# A nanobody against an Oncorhynchus death domain-containing protein

The target, a death domain-containing protein from Oncorhynchus: MDSSMYLYDVPPVLMEKFCKIIDSGDDSLGWRGLAARIVPSWTEVRRAERLEAIGKSPTRELIWSWAQQNKTVGDLVKVLEDMAHGRLLVMS

The starting nanobody, numbered sequentially: DVQLQESGGGLVQAGGSLRLSCAASGSSVEFILAGWWRQAPGKEREFVARILIDGFTSLADSVKGRFTISIDSAENTLALQMNRLKPEDTAVYYCFALGSGLYWGQGTQVTVSS

Structure prediction before any mutation:
Amino acid sequence: MDSSMYLYDVPPVLMEKFCKIIDSGDDSLGWRGLAARIVPSWTEVRRAERLEAIGKSPTRELIWSWAQQNKTVGDLVKVLEDMAHGRLLVMS
Amino acid sequence: DVQLQESGGGLVQAGGSLRLSCAASGSSVEFILAGWWRQAPGKEREFVARILIDGFTSLADSVKGRFTISIDSAENTLALQMNRLKPEDTAVYYCFALGSGLYWGQGTQVTVSS
């Protein structure tokens, strides 16, 4: 899976694993941290919250919406590293 | 919780090779990405290499063609193979992993003599 692959082309098994990991993350390393970087709309955040409340994946909702903007694996990796980099600055 | 421990650092001559390892202690965890950063004295930490959950790798331009990152899933260890080492590679090397949390190792010293 290279960095130019569109998110909607990612194999479902890998996307499911990714979503489970992010859904289980805390604050800045979970789905809310992801949402803060890829969606500015409270409407999408509230939809993700409703999905979480009924046991469904908020990350899957966020990624599906973002993928419709032709976002790639490379775009996602940059966001994930930005989420991690903020934690690195706090640690040092 | 999860703790990361680096090993394999040391003193090596320019042109030589070293293999760093990073082992997770505690519970087994799945990671979205893992990798290596390094910090030379008086400098900021810099990215060296990362590997994604599906095995896709990326390396800093300064180490491409010389370093290789890999995961041994049977041993649950992250490895950095460093070939054709240069004095500029001298630094403390830190492993990291991003999953449901962010985990760092304590660092291992690599010193490359000319």

All structures and binding outcomes here were predicted by computer, and none was measured in an experiment.

## CDR3 and CDR2

The first step was L98Q/G99E in the binder's CDR3. L98 had packed against the target's L29 and L80, while G99 only grazed I21 and L29. The variant's predicted engagement faded. It had no reliable pose, perhaps because polar side chains suited this greasy patch poorly, though either substitution could have been responsible.

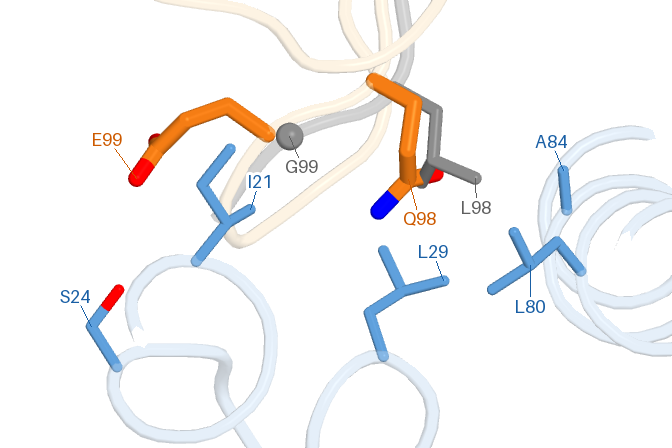
L98Q/G99E overlaid on the earlier pose near target I21, L29 and L80, with old side chains gray, new ones orange and target residues blue. Here and below, any dashes link polar atoms that lie close in one sampled model; the description keeps to bonds found in a majority of the models.

F56G removed a CDR2 ring that rested on the target's M1 and D2. The binder was predicted to bind worse, and the model could not place it with confidence. Glycine probably gave up useful packing while loosening the loop.

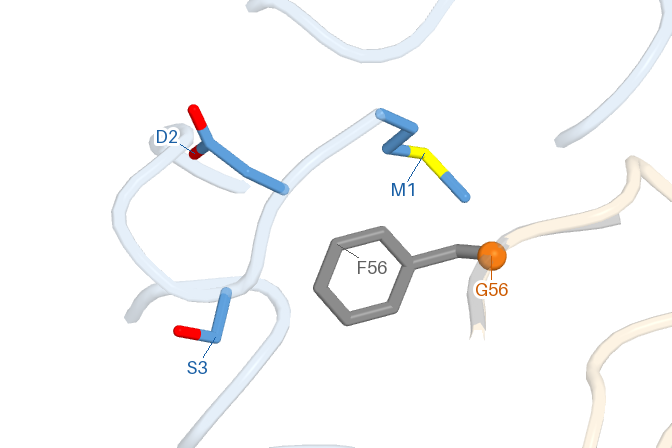
F56G overlaid on the earlier pose, beside target M1, D2 and S3.

R50K/F56W changed that same ring along with R50, which packed on the target's V77 and formed a salt bridge with E81. The variant lost predicted affinity and had no dependable pose. Lysine kept the charge and tryptophan stayed aromatic, so shape or reach may have mattered at one or both sites.

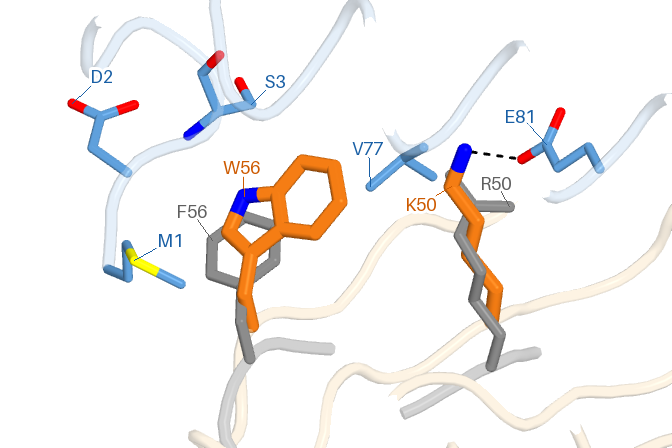
R50K/F56W with target M1, D2, V77 and E81.

Next came I53K, at a CDR2 residue that barely reached the target's K17 and I21. The modelled result was impaired binding, with the pose left uncertain. A positive charge so near the target's K17 may have been repelled.

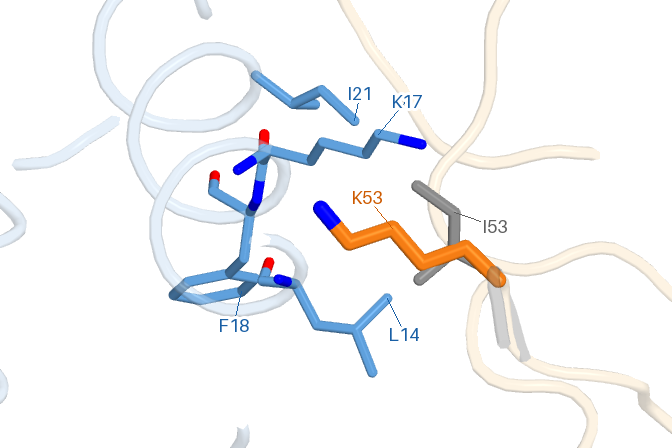
I53K overlaid on the earlier pose, near target L14, K17, F18 and I21.

L52M/L102M replaced two leucines, one against the target's V77 and the other against A84, R87 and L88. Predicted engagement held roughly steady, and the starting sequence remained the working design. The binder's M52 still met V77, while its M102 lay on L29, M83 and A84. Flexible methionine apparently supplied comparable hydrophobic packing.

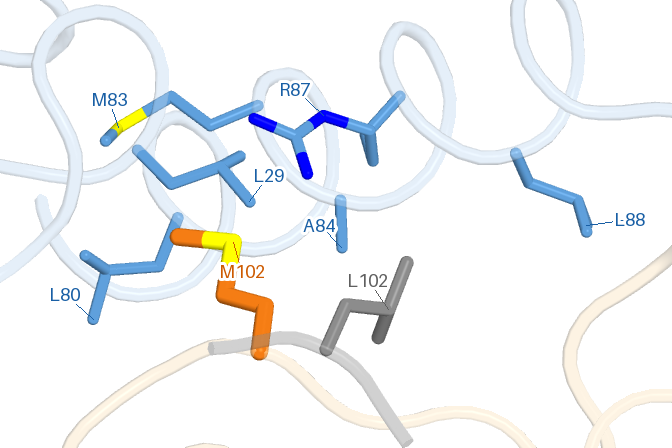
L102M among target L29, M83, A84, R87 and L88.

F56L returned to the ring on the target's M1 and D2. With leucine in place, the binder was expected to bind worse. No convincing pose emerged, suggesting that hydrophobicity alone could not replace phenylalanine's broad, flat face.

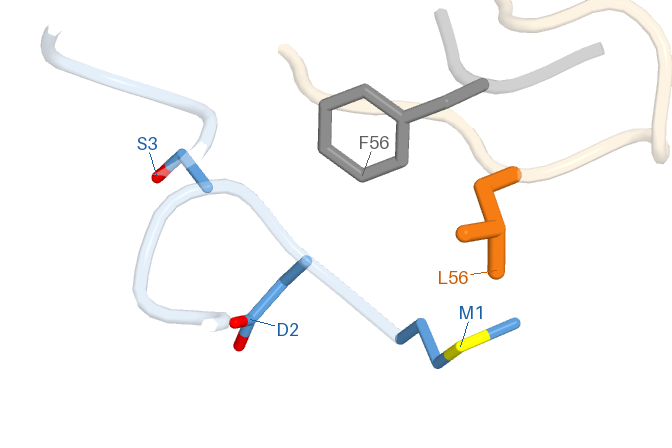
F56L beside target M1, D2 and S3.

R50N/L52F altered both binder residues on the target's V77, including the salt-bridge partner of E81. Computed affinity dropped, and the complex could not be modelled confidently. Short, neutral asparagine could not form that salt bridge, a plausible cause, although the paired change left the phenylalanine's effect unknown.

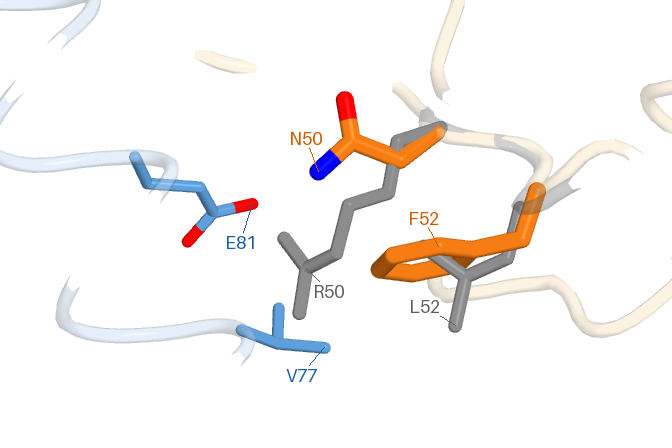
R50N/L52F overlaid on the earlier pose, with target V77 and E81.

## The CDR1 edge and the CDR2 turn

F31I changed a CDR1 residue that only brushed the target's I21. Predicted binding weakened, with no trustworthy pose. So light a contact hardly explained the loss; the ring may have supported the binder's own loop.

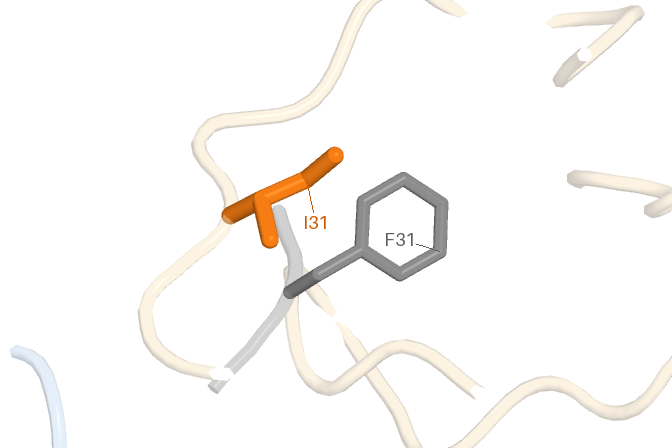
F31I, with no target residue close enough to be drawn.

G55A added a methyl group where the binder had made no steady contact with the target. Modelled engagement strengthened, and this became the working design. A55 itself only skimmed the target's M1 and L14, but its neighbors changed partners. The binder's I53 now packed on L14, its F56 reached M5, and its D54 left M1 and formed a salt bridge with K17. Alanine allows fewer backbone shapes than glycine and may have settled the turn in a useful position.

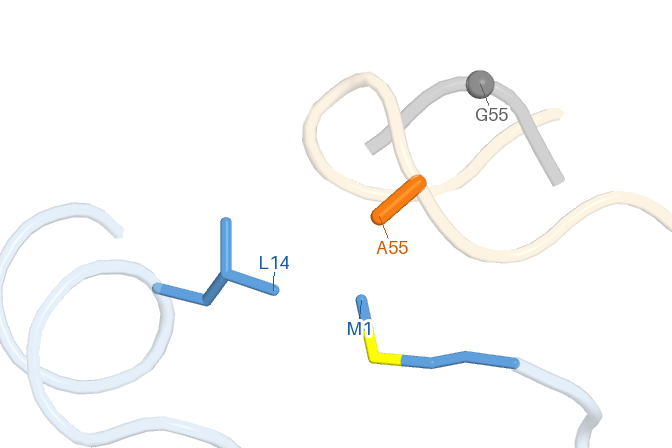
G55A beside target M1 and L14.

## The face of the target's helices

In the working design, L52 only lightly touched the target's V73, V77 and L80, and S100 barely met L29. With L52F/S100R in place, the binder was predicted to bind far better, and both substitutions were carried forward. F52 packed against the target's F18, V73, L76, V77 and L80, and R100 lay on S24, although the binder's L98 lost L80.

The ring seemed to fill a hydrophobic hollow that leucine had underfilled, but its share of the gain could not be separated from arginine's. Its presence here also cast more suspicion on R50N in the earlier pairing, though that variant had lacked A55 and R100.

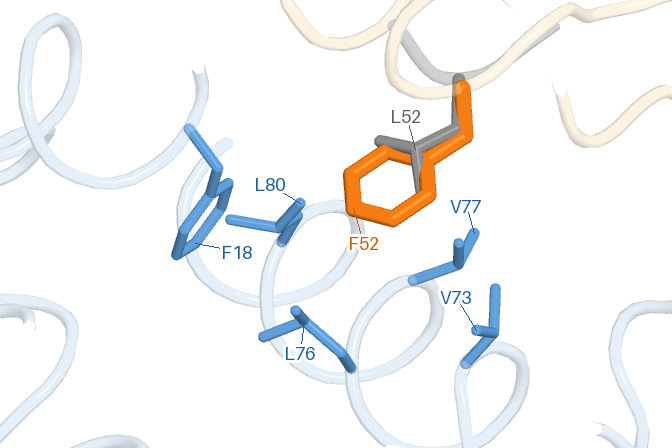
L52F among target F18, V73, L76, V77 and L80.

F31Y/G99K changed two peripheral residues, both grazing the target's I21, with F31 also near K17. The variant lost a great deal of predicted affinity. Both new residues still barely touched I21, while the binder's A55 gained a backbone hydrogen bond with M1 and its L98 reached A84. These contacts did not account for the drop.

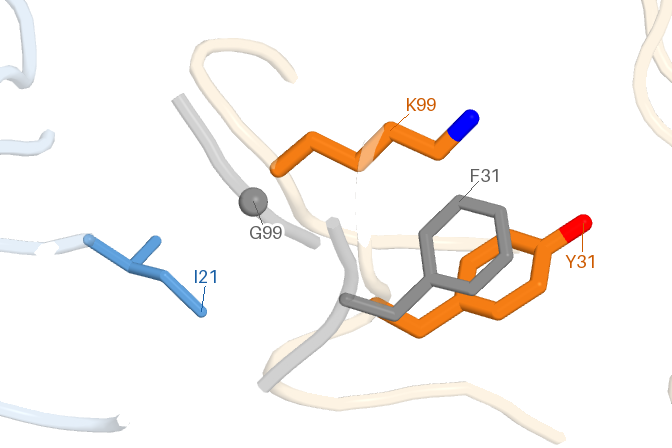
F31Y/G99K near target I21.

F31I/F52Y paired that same peripheral position with the ring nestled among the target's F18, V73, L76, V77 and L80. Modelled binding was severely impaired, and no reliable pose remained. Burying tyrosine's hydroxyl among hydrophobic side chains may have been costly, but F31I had already hurt on its own.

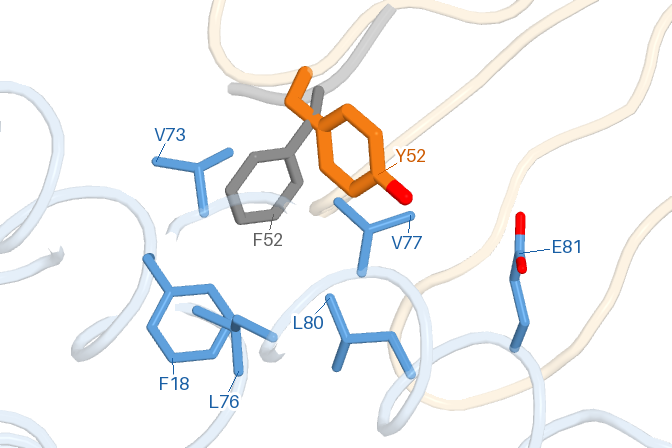
F52Y overlaid on the earlier pose, among target F18, V73, L76, V77 and L80.

I32F/L102M came next. The binder's I32 had packed on the target's F18, I21, I22 and L80, and its L102 on R87 and L88. Predicted engagement stayed about level, so the working design was unchanged. F32 kept the same partners and M102 met A84 and L88, while the binder's A55 and R100 gained hydrogen bonds to the backbone of M1 and S24, respectively. Both sites seemed to accept another hydrophobic shape without net benefit.

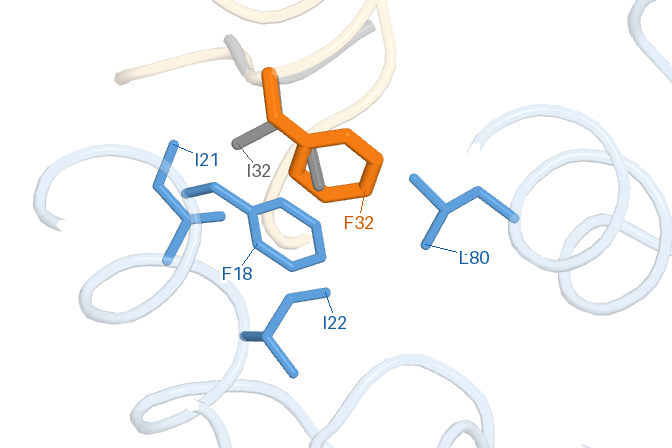
I32F against target F18, I21, I22 and L80.

## The loops along target I21 and R87

E30I/A55H replaced a glutamate lying on the target's I21 and the alanine skimming M1 and L14. The binder was expected to bind much worse. I30 packed on the target's K17 and I21, and H55 on L14, so the new contacts offered little explanation. Losing an acid near K17 or crowding the CDR2 turn could each have contributed.

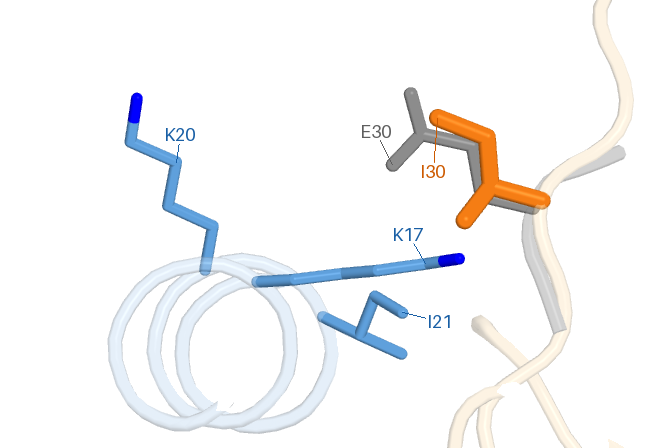
E30I near target K17, K20 and I21.

G99L/L102N changed the glycine grazing the target's I21 and the leucine on R87 and L88. Computed affinity fell. L99 found no steady partner, N102 sat against the target's A84, R87 and L88, and the binder's L98 lost L29. Every variant replacing G99 had fared worse, hinting that CDR3 needed glycine's flexibility, though it was never changed alone.

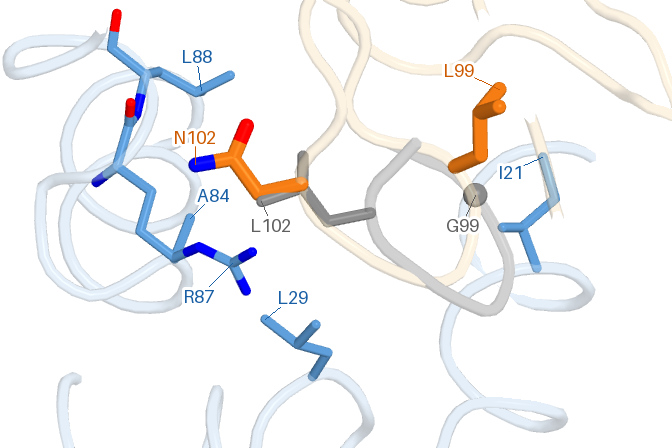
G99L/L102N with target I21, L29, A84, R87 and L88.

I32V/L102A trimmed two side chains, the first on the target's F18, I21, I22 and L80 and the second on R87 and L88. Predicted binding improved, making this the working design. V32 gave up L80, A102 kept only R87, and the binder's R100 gained a backbone-to-backbone hydrogen bond with the target's D26. Larger residues had been tolerated at both sites, so relief of a clash seemed less likely than a subtle reseating of the loops.

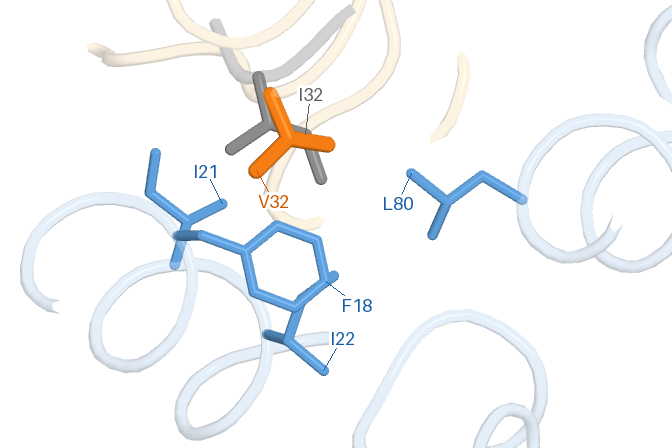
I32V with target F18, I21, I22 and L80.

V32F/F56P changed the valine on the target's F18, I21 and I22 and the ring that by then spanned M1, D2, M5, V10 and V73. Modelled engagement fell sharply, leaving no credible pose. Phenylalanine at position 32 had been tolerated in an earlier background, so proline was the likelier cause, removing a broad contact and constraining the backbone.

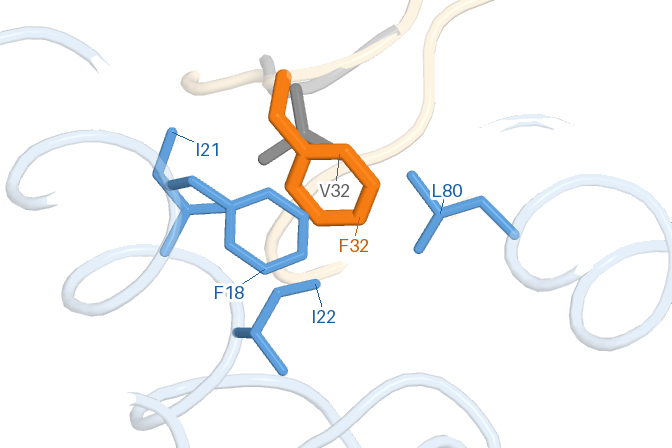
V32F overlaid on the earlier pose, near target F18, I21, I22 and L80.

## What this target wants

The best design carried I32V/L52F/G55A/S100R/L102A. It had a confidently modelled interface and was predicted to bind far better than the starting nanobody.

Its sequence: DVQLQESGGGLVQAGGSLRLSCAASGSSVEFVLAGWWRQAPGKEREFVARIFIDAFTSLADSVKGRFTISIDSAENTLALQMNRLKPEDTAVYYCFALGRGAYWGQGTQVTVSS

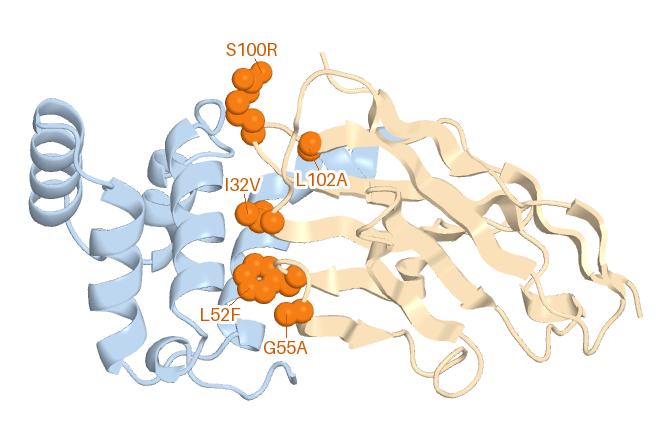
The whole final complex, with the target pale blue, the binder pale orange and side chains that differ from the start as orange spheres.

The predictions favor a hydrophobic center built around CDR2. That means phenylalanine at binder position 52 for the hollow between the target's F18 and its V73–L80 helix, another at 56 for the N-terminal segment, and isoleucine at 53 against L14 and F18. Two salt bridges flank these contacts, from the binder's R50 to the target's E81 and from its D54 to K17. Alanine at 55 was the only substitution to improve predicted binding on its own.

Binder position 32 suits a hydrophobic residue facing the target's F18, I21 and I22. In CDR3, the best design uses leucine at 98 against L29, arginine at 100 beside S24 and D26, and alanine at 102 against R87, although the choices at 32, 52, 100 and 102 all arrived in pairs. The binder's W37, R45, Y94, F96 and W104 cover the target's L88 and M91 but were never varied.

The predictions argue against replacing the binder's F56 or F31, or putting lysine at 53. With less certainty, since the substitutions were paired, they also discourage changing R50, E30 or G99, adding bulk at 55, or introducing polar groups at 52 and 98.